Side-chain edits in an antibody Fv modelled against a Bombilactobacillus YhbY family protein

The starting design is an antibody Fv that sits on a patch of helices and loops of a YhbY family putative RNA-binding protein from Bombilactobacillus. Nothing was tested at the bench, so all structures and effects on binding are model predictions. Residues are numbered sequentially along each chain, not by an antibody scheme. Fv residues are labelled VH or VL, and unlabelled residues belong to the target.

Target sequence: MLNKQQQRFLKKRAQKLPASLQIGKNGLAVTNLEQLQQQLNNQELVKVSVLQNAIVSPIDVITAVQNFDRRILKIQAIGRVIVFYKRAPQKAKRNLSLEVDQIR

Starting design: VH: EVKLVESGGGLGQPGGSLRLSCATSGFTFAFSQMNWARQPPGKALEWLGFIVGSSPSKTTEYSASVKGRFTISRDNSQGILYLQMNTLRAEDSATYYCARDENGAMAYWGQGTSVTVSS VL: DVLMTQTPLSLPVSLGDQASISCRFSQSESESLIESFIEWYLQKSGQSPKLLIYKLSNRASGVPDRFSGSGSGTDFTLKISRVEAEDLGVYYCFQGFEVPYTFGGGTKLEIK

Structure prediction before any mutation:
Amino acid sequence: MLNKQQQRFLKKRAQKLPASLQIGKNGLAVTNLEQLQQQLNNQELVKVSVLQNAIVSPIDVITAVQNFDRRILKIQAIGRVIVFYKRAPQKAKRNLSLEVDQIR
Amino acid sequence: EVKLVESGGGLGQPGGSLRLSCATSGFTFAFSQMNWARQPPGKALEWLGFIVGSSPSKTTEYSASVKGRFTISRDNSQGILYLQMNTLRAEDSATYYCARDENGAMAYWGQGTSVTVSS
Amino acid sequence: DVLMTQTPLSLPVSLGDQASISCRFSQSESESLIESFIEWYLQKSGQSPKLLIYKLSNRASGVPDRFSGSGSGTDFTLKISRVEAEDLGVYYCFQGFEVPYTFGGGTKLEIK
Repeated sequence: MLNKQQQRFLKKRAQKLPASLQIGKNGLAVTNLEQLQQQLNNQELVKVSVLQNAIVSPIDVITAVQNFDRRILKIQAIGRVIVFYKRAPQKAKRNLSLEVDQIR
Repeated sequence: EVKLVESGGGLGQPGGSLRLSCATSGFTFAFSQMNWARQPPGKALEWLGFIVGSSPSKTTEYSASVKGRFTISRDNSQGILYLQMNTLRAEDSATYYCARDENGAMAYWGQGTSVTVSS
Repeated sequence: DVLMTQTPLSLPVSLGDQASISCRFSQSESESLIESFIEWYLQKSGQSPKLLIYKLSNRASGVPDRFSGSGSGTDFTLKISRVEAEDLGVYYCFQGFEVPYTFGGGTKLEIK
């Protein structure tokens, strides 16, 4: 995984993020995974909220994401909130990952 | 039980085409990133490409050796992964495997299907 | 493209020996990140590859604890603490970090 300093940096950065994707009572669909991928391809760090009324657990979401796109890394899971990180495939979209890469 | 079964291998002509299929069962195919790999006789494994677990997005990546000639696609309703092989070359002769990602690694592999390209 | 340089090419052993297989990532960019995408596979004669180790050091389901993966930076190692007959075959390291993904050249574990 990322080294401890890189993980700490990403966790700190995630504290300021609102959840930009929510998983609710309709369960987990391929479109949710596509939305997550699109957001990560642009922003590199995304917070997902698994609502209390969801029929899937946070663990189910993490498992599905890891099976969907192996380039997506789980940074943090606290309660029903999950933070994911992905280096953007397009160099022009890489901002956070360039900062992460400088951390030793 | 997760099962992957490749088919469609056989004898091909240089410059010709073949389509390989990978029939799947025992998992949620639509959510899974799928891979193709090959192994020429007596040589190392070579990763060929993947398709992420989404039919509408069709996000794919390829090795340099096949990019532009091979196309990975999927039929989520039937649970079938495809490899369309165009502009075949002698160096494409190999056993072809499909593989399913689990936890970011190719945890499940089919038995392979053999492709021979001869002049 | 990333090259995975795997050594040795052939590793003759006696049953019960410890075995060690090395794999080196050719580029130094993102060295700490590549550890998250290092995998090891075993291919026995006439069989499909089987996943042994993923994310550097995690054993896949059903893989005995005599297999261990480790490494850092660009250098990675698979160890087998006590080789058994079922362990014979060709071992491949794999990087799933940077497209195109690449296998190492393979290491044949065989009886002396």

In CDR-H1, VH F31 lies against A29, V30 and L33, while VH Q33 hydrogen-bonds to the backbones of N67 and R70. CDR-H2 covers E34 and F68. The loop residue R70 reaches between the two chains, forming salt bridges with VH D101 and VL E39 and contacting VH G104 and VL Y101. CDR-L1 meets the target's N-terminus and also R71, L73 and R87. Each variant is made from, and compared with, the best design so far, called the template.

VL L33I leaves predicted affinity about the same. This CDR-L1 residue rests against L2 as either leucine or isoleucine, so the nonpolar contact appears indifferent to where the side chain branches. The template keeps leucine.

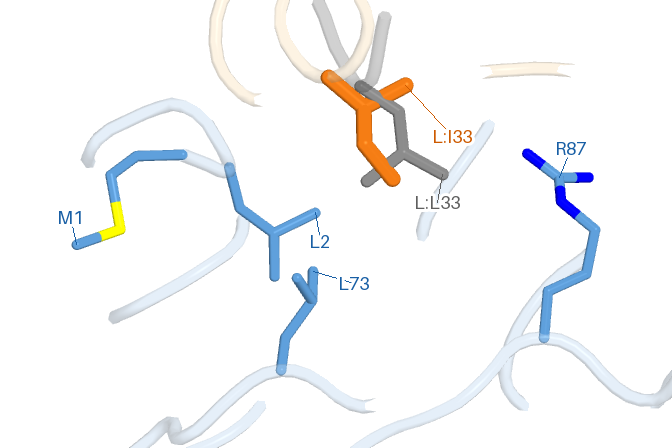
VL L33I near M1, L2, L73 and R87, with the old side chain in gray, the new one in orange and target residues in blue. Throughout, dashed lines are the polar contacts of just the one model drawn; only those that persist from model to model count as bonds in the text.

VL F94L performs on a par with the template in silico. The CDR-L3 phenylalanine only grazes R70, and the shorter leucine makes no persistent target contact. The backbone of nearby VL G96 gains a hydrogen bond to R70 without evident benefit, and the edit is not kept.

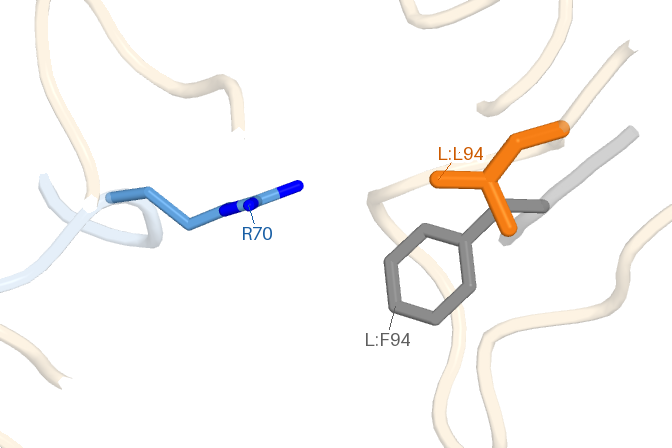
VL F94L shown with target R70.

With VL F94M, predicted affinity is again essentially unchanged. Methionine retains the marginal contact with R70, and the VL G96 hydrogen bond appears here too. Both replacements suggest that the aromatic ring contributes little directly, and phenylalanine stays.

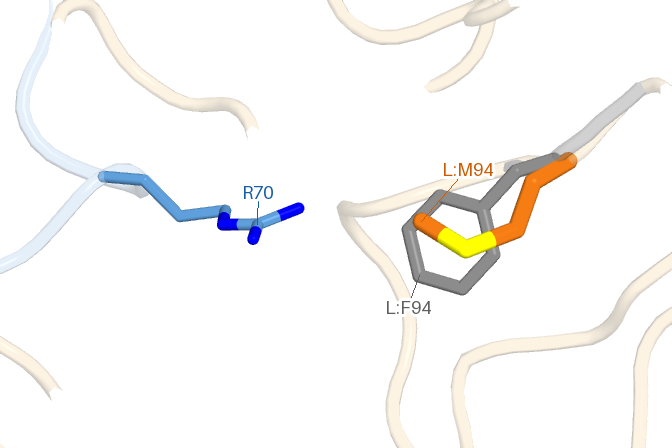
VL F94M shown with target R70.

VL S30A/F97Y outperforms the template in silico. Alanine in CDR-L1 gives up the serine's hydrogen bond to R87, while tyrosine in CDR-L3 keeps a faint contact with R87 and adds one with R71. Elsewhere, VL F37 settles against R70 and the VL G96 backbone hydrogen-bonds to it. A closer fit around R70 may help, although that hydrogen bond brought no gain in the VL F94 variants. Neither edit can be credited separately, and both enter the template.

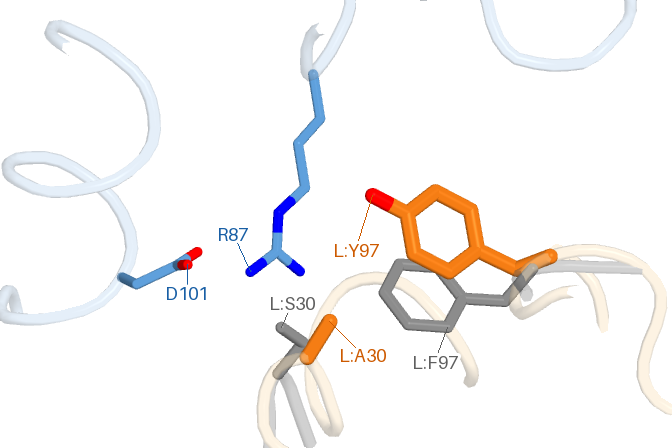
VL S30A/F97Y shown with target R87 and D101.

VL K55T makes no appreciable difference to predicted affinity. The CDR-L2 lysine brushes Q66, whereas threonine brushes M1, and VL Y97 comes to rest against R71. The positive charge seems dispensable at this peripheral site, but the template is unchanged.

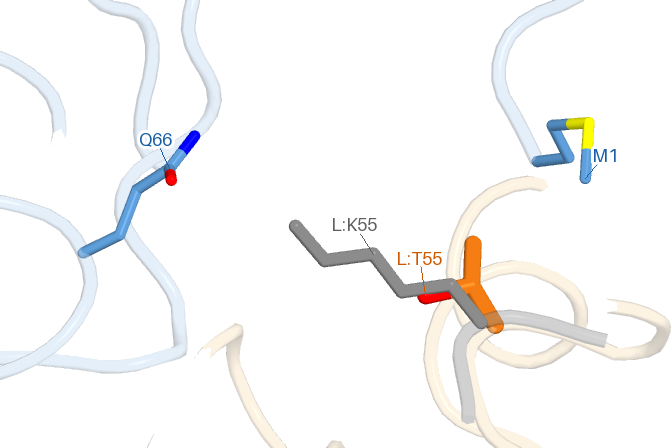
VL K55T shown with target M1 and Q66.

VH G104R/VL G96N underperforms by a wide margin in silico. In the template, both CDR3 glycines border R70: VH G104 lightly touches it and Q66, and VL G96 bonds to it through the backbone. The variant cannot be placed reliably on the target, so its contacts are unknown. Crowding or charge repulsion near R70 is plausible, but the two edits are not separable, and both are discarded.

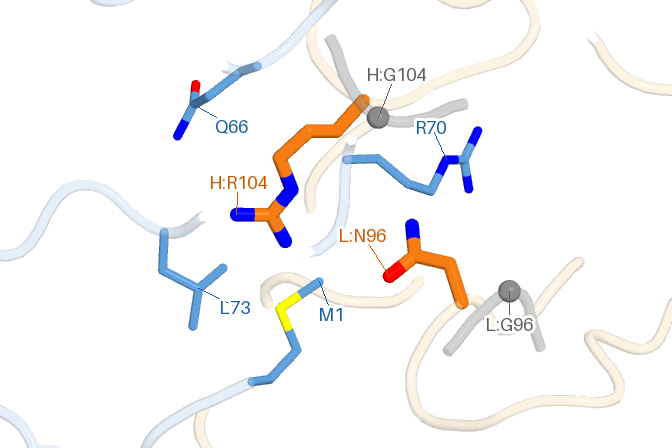
VH G104R/VL G96N shown with target M1, Q66, R70 and L73.

For VH S32N/G104W, predicted affinity is lower. Asparagine in CDR-H1 skims N67 much as serine did. Tryptophan lies against Q66 and R70, and its backbone hydrogen-bonds to R70. These added contacts do not explain the decline, which could come from either edit, and the pair is dropped.

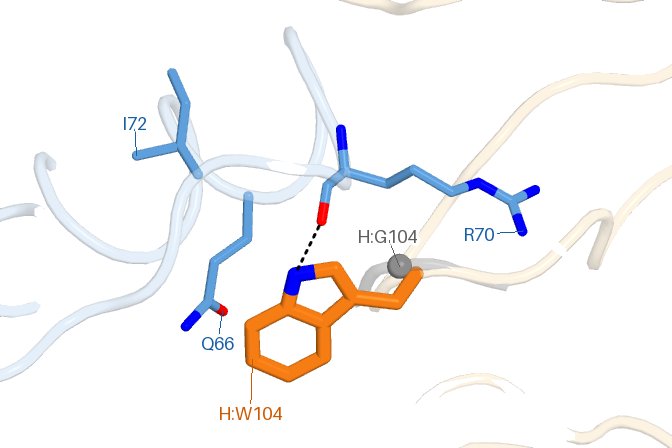
The VH G104W edit shown with target Q66, R70 and I72.

VH S54K/VL F37M underperforms the template in silico. The CDR-H2 serine hydrogen-bonds to E34, but lysine, despite a charge complementary to the glutamate, lies against V30 instead. Methionine in CDR-L1 contacts M1, abandoning the phenylalanine's place against R70 and L73, and the VL G96 bond to R70 disappears. Either side of the interface could account for the cost, and neither edit is retained.

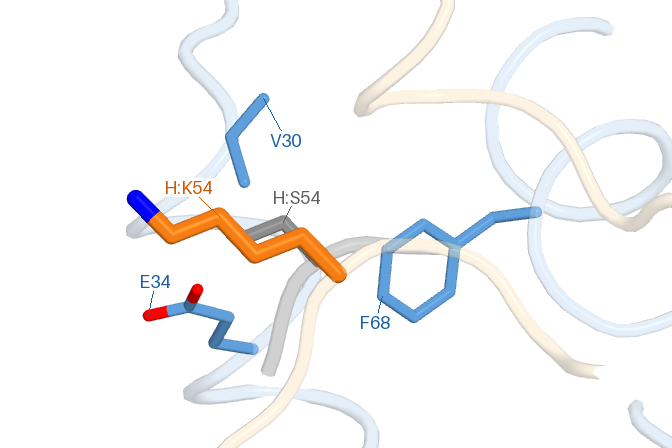
The VH S54K edit shown with target V30, E34 and F68.

Predicted affinity is also lower with VL S32V. The CDR-L1 serine hydrogen-bonds to Q6 and pairs its backbone with that of M1. Valine has no hydroxyl and makes only glancing contact with Q6 and D101, while VL F37 and VL G96 lose their contacts with R70. A small polar residue here probably helps seat the light chain, and serine remains.

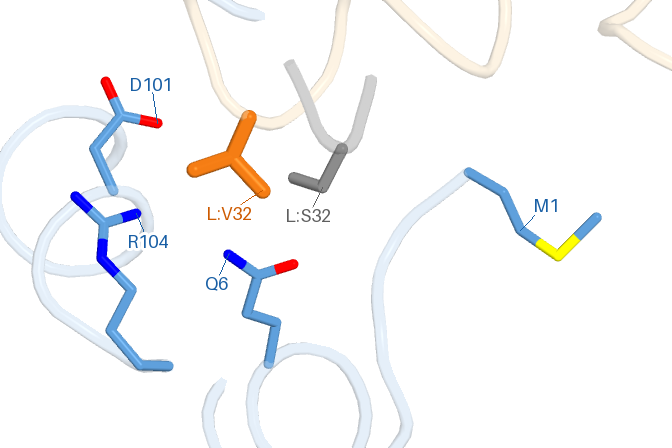
VL S32V shown with target M1, Q6, D101 and R104.

VH G53F/VL K55L strongly underperforms in silico. The CDR-H2 glycine forms a main-chain hydrogen bond with F68 in the template, but the variant yields no trustworthy binding mode. Since VL K55 tolerated threonine, a bulky ring where the VH backbone approaches the target is the likelier cause, though leucine is not cleared. Both edits are set aside.

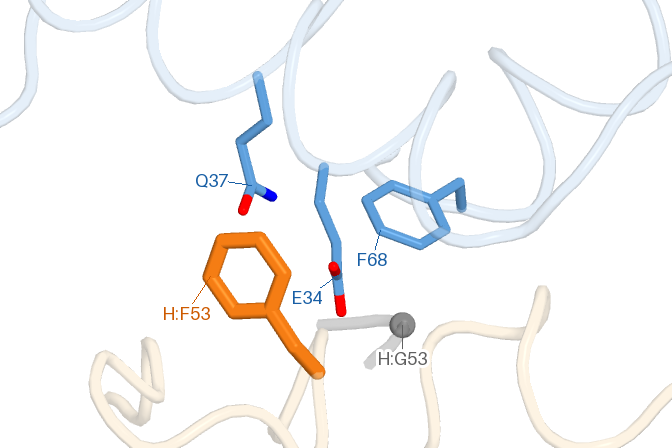
VH G53F near target E34, Q37 and F68, with the variant superposed on the earlier design's pose.

VH Q33L gives higher predicted affinity. Leucine keeps the main-chain pairing with N67 but cannot make glutamine's hydrogen bond to the R70 backbone. The surrounding contacts shift: VH F31 reaches L28, VH V52 moves from D69 to F68, and the VH S54 backbone bonds to E34, while VH G53 loses its bond to F68. Better nonpolar packing may outweigh the lost polar contacts. The edit joins VL S30A/F97Y in the template.

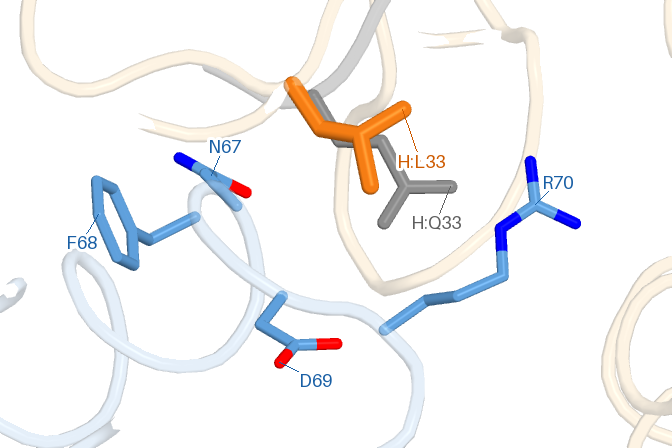
VH Q33L shown with target N67, F68, D69 and R70.

With VH G104N, predicted affinity is much lower. Asparagine preserves the glycine's backbone bond to R70, lies against that arginine and adds a hydrogen bond to the Q66 backbone, while VH S57 loses contact with E34. The contacts alone do not account for so large a drop. This single edit suggests, in line with the arginine and tryptophan variants, that CDR-H3 benefits from glycine's flexibility or lack of a side chain. Glycine is kept.

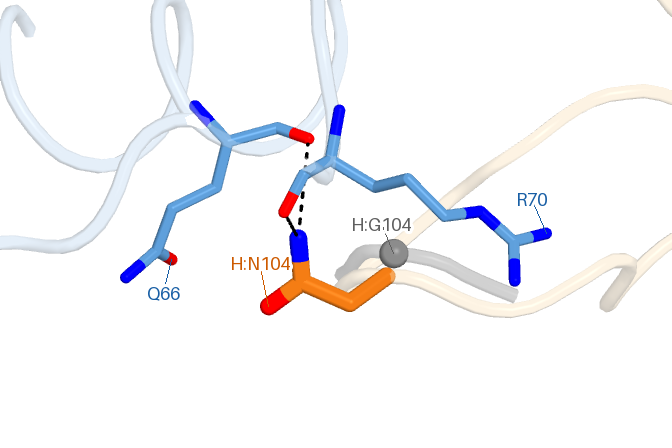
VH G104N shown with target Q66 and R70.

VL E39Y heavily underperforms the template in silico. Glutamate at the end of CDR-L1 forms a salt bridge with R70, and with tyrosine the modelled complex becomes uncertain. Replacing the carboxylate with a large neutral ring probably leaves the arginine both crowded and less well neutralized. The edit is not adopted.

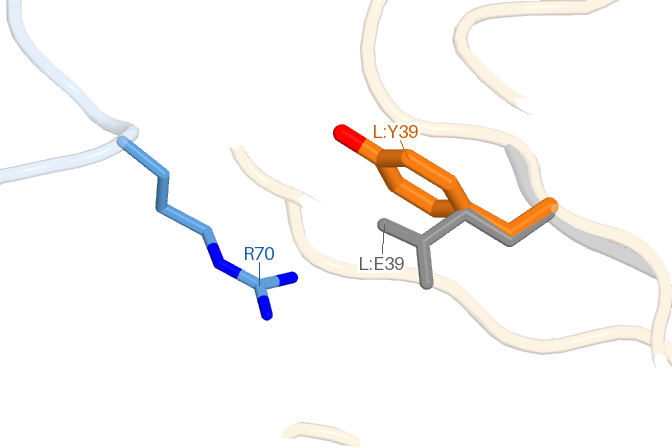
VL E39Y near target R70, with the variant superposed on the earlier design's pose.

VL Y101W outperforms the template in silico. Both tyrosine and tryptophan at this CDR-L3 position lie against R70. The broader, electron-rich indole may offer the arginine a better surface for packing and cation–π interaction. The edit is carried forward.

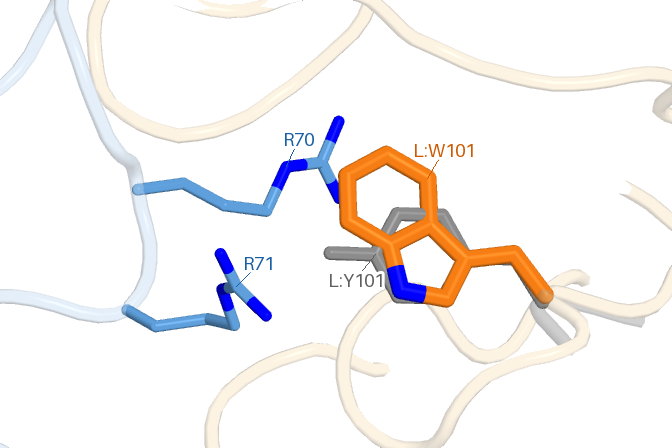
VL Y101W shown with target R70 and R71.

For VH G53Y/G104K, predicted affinity is far lower. In the template, VH G53 sits lightly against V30, E34 and F68, and the VH G104 backbone bonds to R70. No dependable complex emerges for the variant. The result agrees with earlier replacements of both glycines, although the penalty cannot be divided between them, and the template stands.

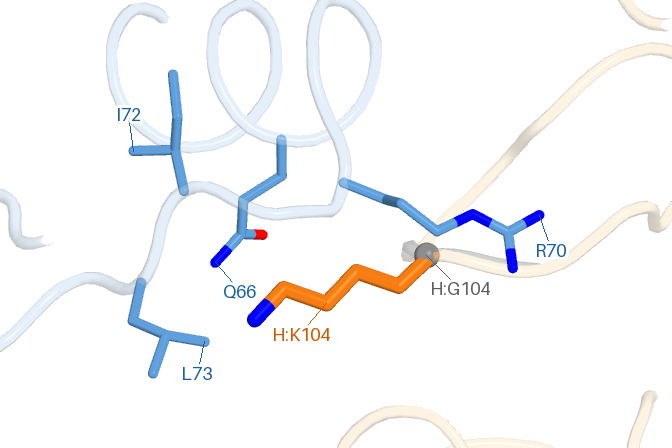
The VH G104K edit shown with target Q66, R70, I72 and L73.

VH T59H/VL F37L markedly underperforms in silico. The CDR-H2 threonine only skirts Q37, whereas histidine hydrogen-bonds to R71 and meets P89, and VH P56 gains contact with E34. Leucine, however, loses the phenylalanine's hold on R70 and L73, and the VL G96–R70 and VL Y97–R71 contacts go too. The resemblance to the VL F37M variant suggests that the ring matters, though it was never changed alone. Neither edit is kept.

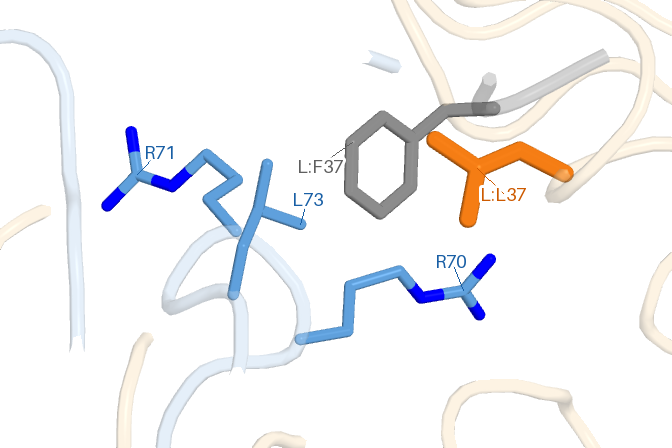
The VL F37L edit shown with target R70, R71 and L73.

The best design overall combines VH Q33L with VL S30A/F97Y/Y101W. Its predicted affinity is much higher than that of the starting design, and its interface is modelled with confidence.

Final design: VH: EVKLVESGGGLGQPGGSLRLSCATSGFTFAFSLMNWARQPPGKALEWLGFIVGSSPSKTTEYSASVKGRFTISRDNSQGILYLQMNTLRAEDSATYYCARDENGAMAYWGQGTSVTVSS VL: DVLMTQTPLSLPVSLGDQASISCRFSQSEAESLIESFIEWYLQKSGQSPKLLIYKLSNRASGVPDRFSGSGSGTDFTLKISRVEAEDLGVYYCFQGYEVPWTFGGGTKLEIK

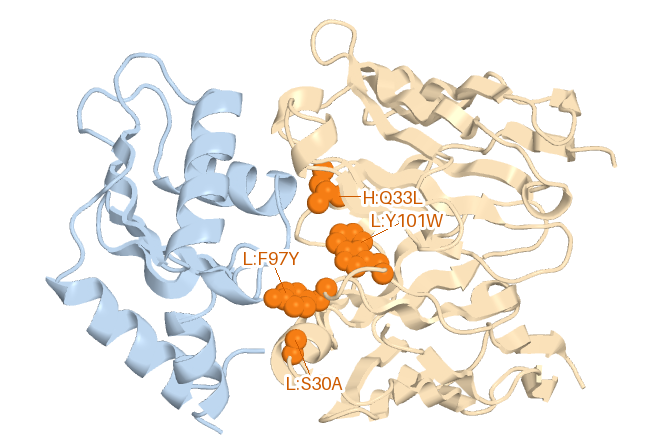
The whole final complex, with the target in pale blue, the Fv in pale orange and the side chains that differ from the start as orange spheres.

The predictions favor a binder that encloses R70 with acidic and aromatic side chains. VH D101 and VL E39 supply the salt bridges, VL F37 and VL W101 supply the rings, and the backbones of VH G104 and VL G96 add hydrogen bonds. Alongside, VH F50 and VL Y97 cover R71. Around N67, F68 and the L28–L33 patch, the preference is for nonpolar residues at VH F31, VH L33 and VH V52, supported by main-chain hydrogen bonds. Small hydroxyl-bearing residues appear to suit the edges, with VH S54 at E34 and VL S32 near M1 and Q6, while VL positions 33, 55 and 94 allow some variation.

The models argue against replacing VH G104, removing the VL E39 carboxylate or putting valine at VL position 32. On the weaker evidence of paired edits, they also disfavor bulky rings at VH position 53 and aliphatic substitutes for VL F37. Extra contacts do not by themselves raise predicted affinity, particularly when the residues surrounding R70 are disturbed.